Reading a nanobody interface on the protein component of ribonuclease P

The target is the protein component of the bacterial enzyme ribonuclease P, from Pseudomonadota; the sequence may be one domain of it. The binder is a nanobody, a single antibody domain that usually meets its target through three loops, CDR1, CDR2 and CDR3. Every structure and every binding outcome below is computed; none is a laboratory measurement. Residues are numbered sequentially along each chain shown.

Target sequence: MPDVTPEHRPPAAGAPEGIPSPARLERLRRRRDFLRVAAARNKFVTPGMVVQAAPRPSGDDAIGVGFTVTRKVGSAVVRNRARRRLREIARQHLPLCGQPGTDYVLIGRGATVSRPFARLASDLARALSALHRRRRQGGTSA
Starting binder sequence: QVQLQESGGGLVQAGGSLRLSCAASGSISKDHPFGWYRQAPGKQREFVAISFAHNKLLAGSVKGRFTISRDNAKNTVYLQMNSLEPEDTAVYYCNVRPGFGGYWGQGTQVTVSA

This is the structural model for those sequences.
Amino acid sequence: MPDVTPEHRPPAAGAPEGIPSPARLERLRRRRDFLRVAAARNKFVTPGMVVQAAPRPSGDDAIGVGFTVTRKVGSAVVRNRARRRLREIARQHLPLCGQPGTDYVLIGRGATVSRPFARLASDLARALSALHRRRRQGGTSA
Amino acid sequence: QVQLQESGGGLVQAGGSLRLSCAASGSISKDHPFGWYRQAPGKQREFVAISFAHNKLLAGSVKGRFTISRDNAKNTVYLQMNSLEPEDTAVYYCNVRPGFGGYWGQGTQVTVSA
């Protein structure tokens, strides 16, 4: 994936692509982790993705993230593109905007492949805000 | 393409207060993370505070002393810094991330003298 720097904006010193953040981002890879997060039944649907959330079983302050794309989205090539786009938006935004101690699963939809990146960022931000509000209002939910 | 203009930096005695502002020109959404980082001499740039989608997050080291607020009609984010300590001395950078990649301001110097 090419580096998408705002090429027409001269950066000040220290204009890195990544954001220094308070939380470490860890990849969910095991099927049981995806099933556990889905079973929490805590999700938010946006045009560009569905976001599921559950507390991390380890109790640490890291943020976990997994990615899935259903077969109905398209071919393997299309699904891989959607997955790559979700990975990139998560890398850019979850370490800063995600809730520490939480596992997320980002689920690709048909629009994930073509939706402008700024709108995918908005989708994720809205989902995180809504999911955080539910957790805060409900206290500690399992 | 977004351009950011910080203001409000300066020299202040320990215990004092400053308010930083950052105005964005260009198209951004209230959902996009918009906030502040800082970099002290010889140190890596570190997170201070952001606002996104009705949420606010502040670094633990400034929680209780700093407040972030946002005026979406003016595309502006503010950092109210109270009870300043010499350790808060740094160049403060505004940042917004409307998608892949992000935009940074040129920075504003904050110096807290003992």

In its modelled pose, the starting design lies against two helical stretches of the target, around Q92 to C97 and S122 to R133, and against the loop near P20. In CDR1, binder D31 forms a salt bridge with target R126, and H32 hydrogen-bonds to S122 and the backbone of A118. In CDR2, I50 rests on L96, F52 on C97 and A125, and N55 reaches S129 and H132. In CDR3, R97 meets I19 and Q92, while F100 covers E88, Q92 and F117. The framework residues Y37 and R45 lean on P20. This design is the first template. Each trial changes the current template, and a variant replaces it only if it is predicted to bind better.

Problem (trial 1). Can the N55Y variant out-bind the template?

Solution. No, it is predicted to fall far short, so the template stays. N55, in CDR2, touches target S129 and hydrogen-bonds to H132. With tyrosine there, the model finds no reliable placement for the binder. A plausible reason is size: tyrosine is much bulkier than asparagine and may not fit the same space.

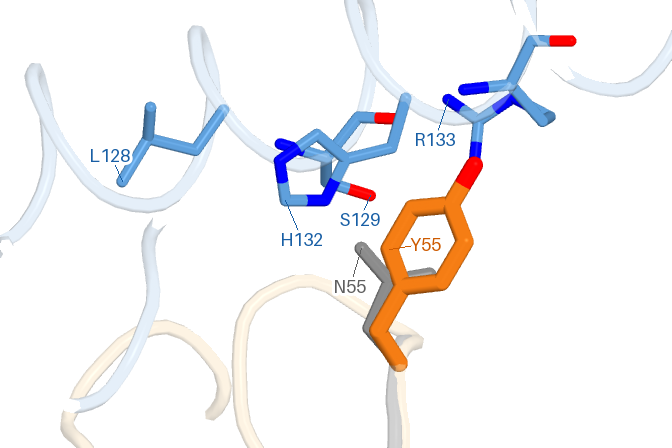
Close-up of N55Y laid onto the earlier design's pose, with the old side chain gray, the new one orange, and target residues L128, S129, H132 and R133 blue. Dashes in these pictures mark polar contacts in a single prediction; the text goes by what most predictions agree on, which may be fewer bonds.

Problem (trial 2). Could I50F + R97N + F100T weaken the interaction with the target?

Solution. Yes, it likely weakens it greatly, and the template is kept. I50 sits on target L96, R97 touches I19 and hydrogen-bonds to Q92, and F100 lies over E88, Q92 and F117. The variant has no dependable pose, so its new contacts cannot be read. Three mutations arrive together, and nothing here shows which one does the harm.

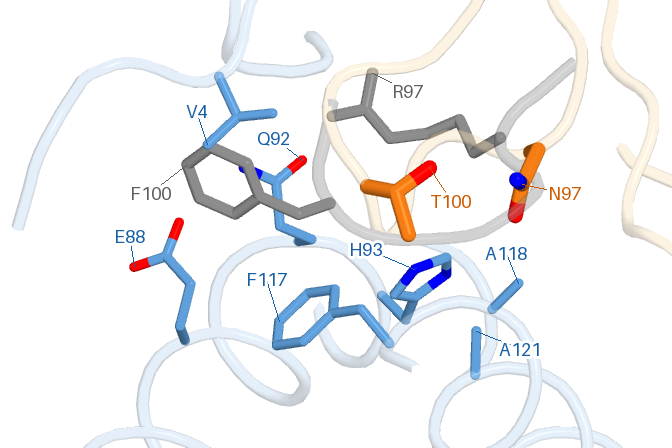
Close-up of R97N and F100T laid onto the earlier design's pose, near target residues E88, Q92, H93 and F117.

Problem (trial 3). Should I prioritize R97F when choosing which binders to make?

Solution. No, deprioritize it; predicted binding falls sharply, and the template is unchanged. In CDR3, R97 rests on target I19 and hydrogen-bonds to Q92. The phenylalanine variant again lacks a trustworthy pose. One likely cost is that hydrogen bond, because a phenylalanine side chain cannot form one of that kind.

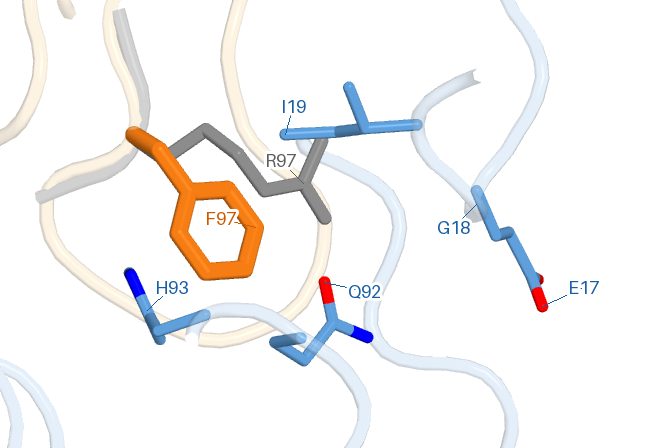
Close-up of R97F laid onto the earlier design's pose, near target residues E17, G18, I19, Q92 and H93.

Problem (trial 4). If H32N + G99N + F100Y were made, would binding to the target suffer?

Solution. Yes, binding is predicted to suffer badly, and the template remains. H32 hydrogen-bonds to target S122 and the backbone of A118, G99 uses its own backbone to hydrogen-bond to H93, and F100 covers E88, Q92 and F117. None of the replacements can be placed with confidence. Giving glycine 99 a side chain may cause crowding, but the three changes are not separated.

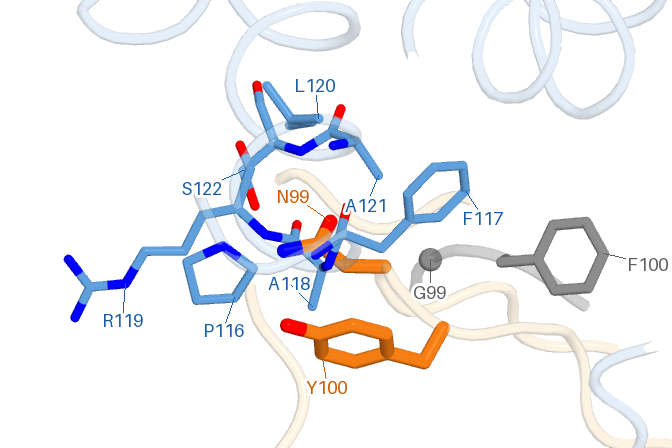
Close-up of G99N and F100Y laid onto the earlier design's pose, near target residues F117, A118, A121 and S122.

Problem (trial 5). Can the H54D + L57R + G102M variant out-bind the template?

Solution. Yes, it is predicted to, and all three mutations carry forward into a new template. In CDR2, L57 has only marginal contact with target P22 and L96; R57 hydrogen-bonds to the backbone of L96 and G98 and rests on P100. H54 grazes S129 and R133, whereas D54 has no steady contact, and position 102 has none before or after. R97 loses its hydrogen bond to Q92. The long, polar arginine at 57 is the most visible candidate for the gain, though the trial does not isolate it.

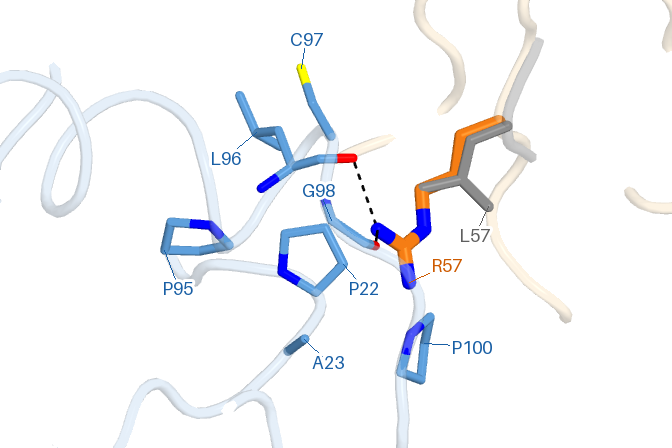
Close-up of L57R, near target residues P22, L96, G98 and P100.

Problem (trial 6). Could H32I + R97S + G99L weaken the interaction with the target?

Solution. Yes, it likely weakens it by a wide margin, so the template holds. In this template, the R97 side chain hydrogen-bonds to the backbone of target Q92 and touches L96; S97 merely grazes H93 and L96. L99 gains contact with I89, Q92 and F117, and its backbone hydrogen bond moves from H93 to Q92. I32 has no steady contact, where H32 had slight ones. D31 gains a hydrogen bond to S122 but no longer rests on R126. Serine's shorter reach at 97 may be part of the loss, though the three mutations share the result.

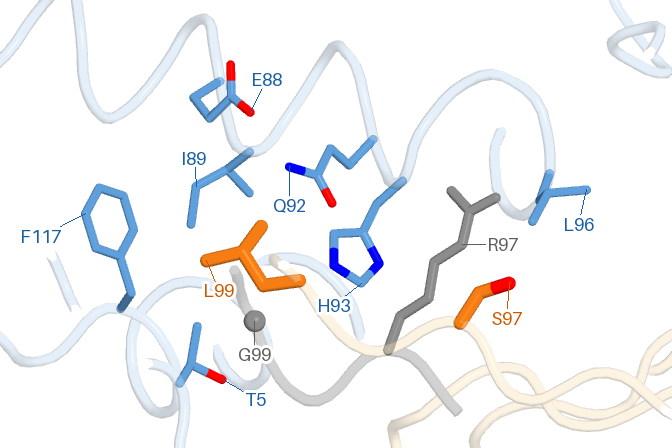
Close-up of R97S and G99L, near target residues I89, Q92, H93, L96 and F117.

Problem (trial 7). Should I prioritize S29Q + A53Q + M102Y when choosing which binders to make?

Solution. No, deprioritize it; predicted binding drops steeply, and the template stays. A53, in CDR2, sits against target A125 and makes a backbone hydrogen bond to S129. S29 has only a glancing contact with S122, and M102 has no steady one. The variant's pose is too uncertain to interpret. Glutamine is far larger than alanine and may crowd position 53, but the blame cannot be divided.

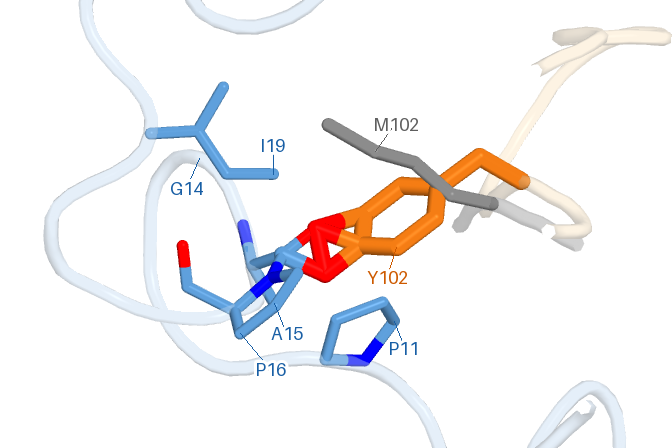
Close-up of M102Y, near target residues P11, G14, A15, P16 and I19.

Problem (trial 8). If F100Q were made, would binding to the target suffer?

Solution. No, binding is predicted to improve, and F100Q joins the template. In CDR3, F100 rests on target E88 and F117, while Q100 keeps only F117. The listed contacts shrink, so they do not explain the gain. Because this mutation is made alone, the predicted improvement does belong to it.

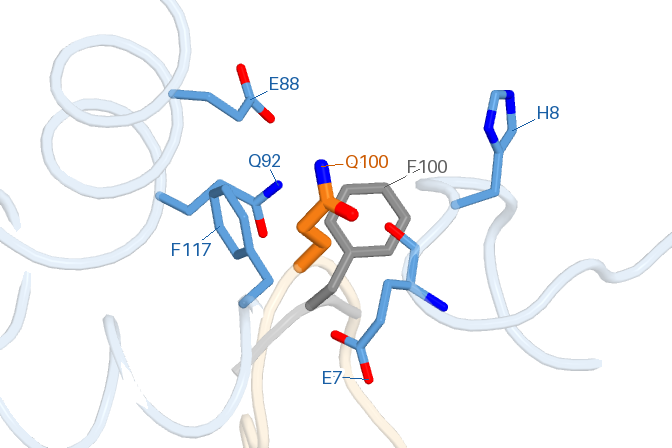
Close-up of F100Q, near target residues E7, H8, E88, Q92 and F117.

Problem (trial 9). Can the R97F variant out-bind the template, now that the template has changed?

Solution. No, it is predicted to fall short, and R97 is kept. Arginine's side chain hydrogen-bonds to the backbone of target Q92 and rests on L96. F97 lies against Q92 and H93 instead, and N55 loses its contact with S129. The aromatic ring probably does not make up for the lost hydrogen bond in this setting.

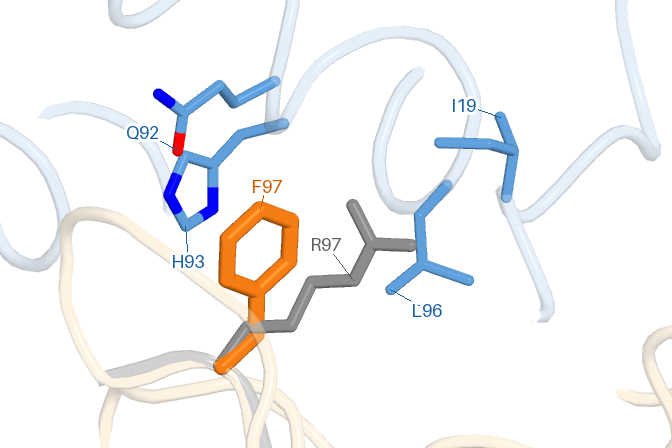
Close-up of R97F, near target residues I19, Q92, H93 and L96.

Problem (trial 10). Could N55Y weaken the interaction with the target when made in this template?

Solution. Yes, it likely weakens it considerably, so N55 remains. Asparagine touches target S129 and hydrogen-bonds to H132. Y55 rests on both residues but has no hydrogen bond, and framework residue F47 lets go of P22. The missing hydrogen bond is a reasonable suspect.

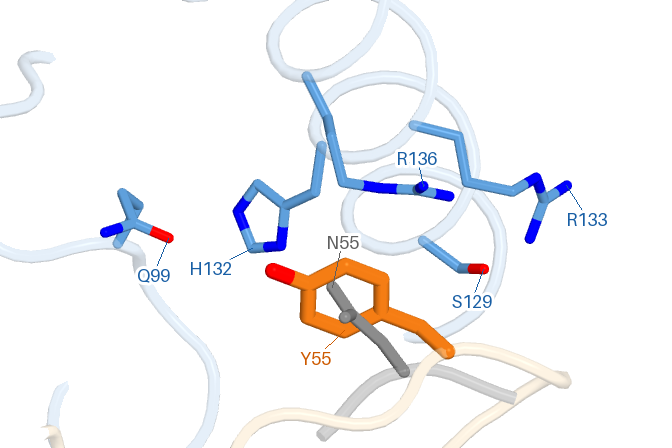
Close-up of N55Y, near target residues Q99, S129, H132 and R133.

Problem (trial 11). Should I prioritize N55Y + N95F + R97F when choosing which binders to make?

Solution. Yes, prioritize it; predicted binding rises, and all three mutations enter the template. The pose shifts. Y55 touches target S129 and H132 and now hydrogen-bonds to Q99. N95 had no steady contact, but F95 sits on L96, and F97 covers Q92, H93 and L96. M102 also reaches L96. In exchange, H32 loses its hydrogen bonds to S122 and the backbone of A118, and P33 leaves H93. Added aromatic surface around nonpolar L96 may drive the gain. N55Y and R97F each lose alone in the same template, so the benefit belongs to the combination; N95F is not tested by itself.

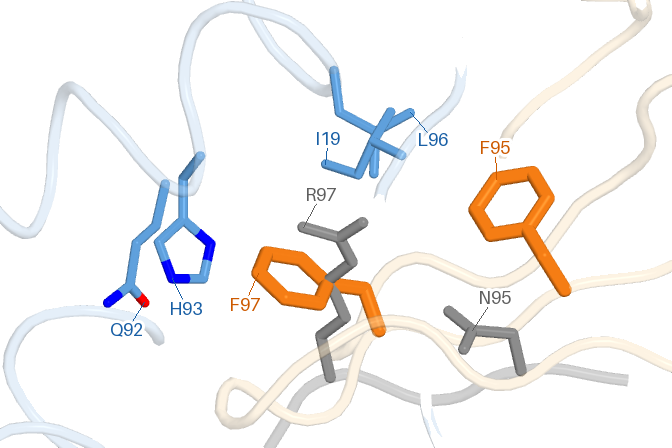
Close-up of N95F and R97F, near target residues I19, Q92, H93 and L96.

Problem (trial 12). If P33G + I50V + F95L were made, would binding to the target suffer?

Solution. Yes, binding is predicted to suffer severely, and the template is retained. P33 sits on target L96 and C97, and I50 and F95 both rest on L96. G33 has no steady contact, V50 and L95 only skim L96, and the binder takes a different pose. All three replacements are smaller, so the likely cost is nonpolar surface around L96, with each one's share unknown.

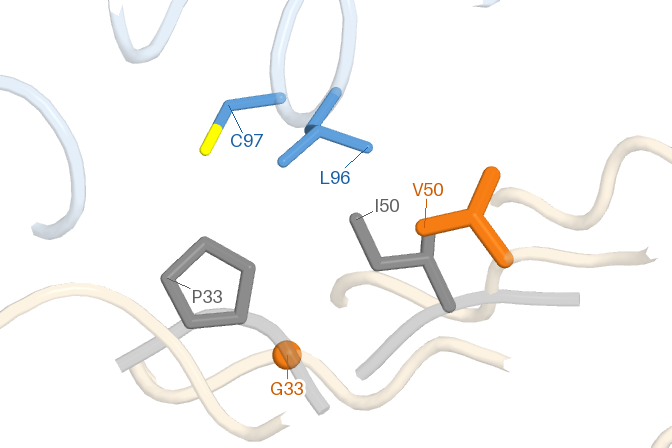
Close-up of P33G and I50V, near target residues L96 and C97.

Problem (trial 13). Can the G101R variant out-bind the template?

Solution. Yes, it is predicted to, and G101R is carried forward. Position 101, in CDR3, has no steady target contact with either residue, although the pose shifts. The contacts therefore leave the gain unexplained, even though a single mutation produces it.

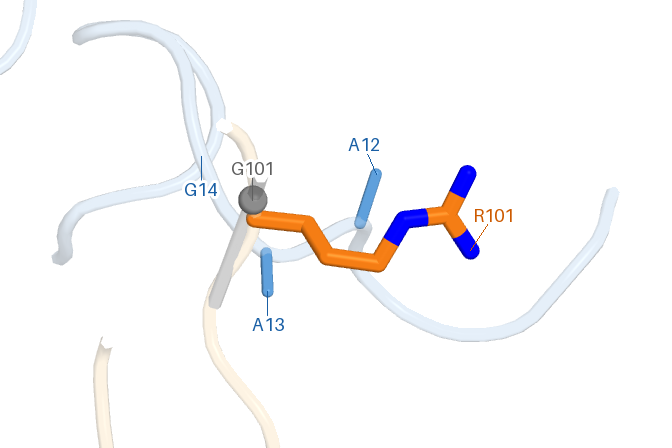
Close-up of G101R, near target residues A12, A13 and G14.

Problem (trial 14). Could F97R, which restores the original residue, weaken the interaction with the target?

Solution. Yes, it likely weakens it substantially, so F97 stays. F97 covers target Q92, H93 and L96. R97 hydrogen-bonds to the backbone of Q92 and still touches Q92 and H93, but it loses L96. The pose shifts: Q100 gains Q92, and framework residue W104 trades P20 for A15 and I19. With the neighboring aromatics in place, contact with nonpolar L96 appears to be worth more than arginine's hydrogen bond.

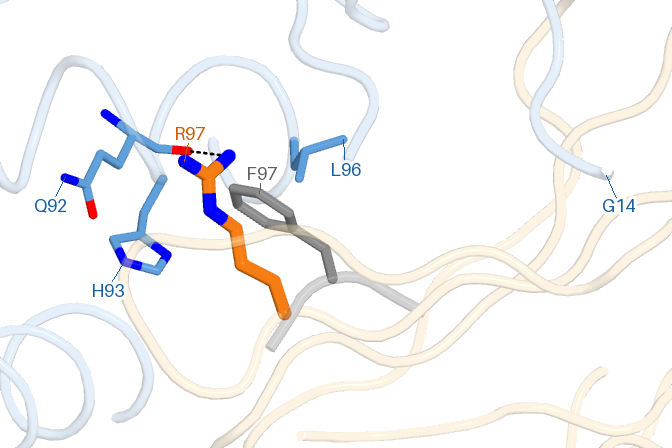
Close-up of F97R, near target residues G14, Q92, H93 and L96.

Problem (trial 15). Should I prioritize F95N + F97R + M102Q when choosing which binders to make?

Solution. No, deprioritize it; predicted binding falls heavily, and the template is unchanged. F95 rests on target L96, F97 on Q92, H93 and L96, and M102 on G18 and I19. N95 has no steady contact, R97 hydrogen-bonds to both the side chain and backbone of Q92, and Q102 only brushes I19. After a shift in pose, H32 regains its hydrogen bonds to S122 and the backbone of A118. P33 swaps L96 for H93, and D31 loses its hydrogen bond to S122. The new polar contacts probably do not repay the lost nonpolar ones, though the mutations are not separated.

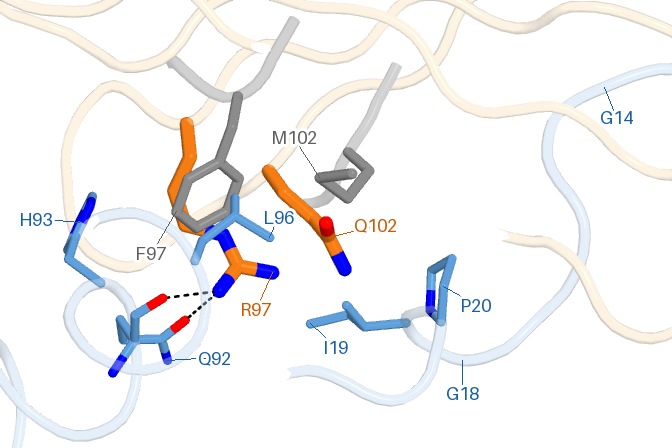
Close-up of F97R and M102Q, near target residues G18, I19, Q92, H93 and L96.

The best design overall is the template from trial 13, predicted to bind far better than the start. It carries H54D + N55Y + L57R + N95F + R97F + F100Q + G101R + G102M.

Final binder sequence: QVQLQESGGGLVQAGGSLRLSCAASGSISKDHPFGWYRQAPGKQREFVAISFADYKRLAGSVKGRFTISRDNAKNTVYLQMNSLEPEDTAVYYCFVFPGQRMYWGQGTQVTVSA

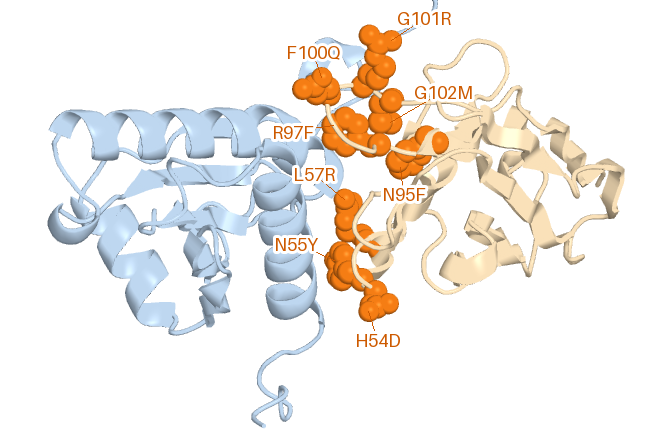
The whole final complex, with the target pale blue, the binder pale orange, and the side chains that differ from the start shown as orange spheres.

What does this target want from a binder? The predictions favor nonpolar side chains gathered around target L96: P33, I50, F95 and F97. Shrinking three of these positions together is costly. Phenylalanine at 97 depends on its company, losing alone in earlier templates but favored once Y55 and F95 are present. Tyrosine at 55 likewise pays only in that combination, where it reaches Q99, S129 and H132.

Around this core, position 57 suits a long, polar arginine that can reach the backbone of L96, though its gain came with two other mutations. D31 pairs its negative charge with target R126, and Y37, R45 and W104 line P20; none of these four is varied here. M102 lies on G18 and I19, and both tyrosine and glutamine there appear only in losing sets. Glutamine at 100 and arginine at 101 are each favored on their own, for reasons the contacts do not show.

The predictions advise against polar replacements at 95 and 97 in the final setting. They also urge caution about adding a side chain at G99 or a bulky one at A53, since those changes appear only in losing combinations.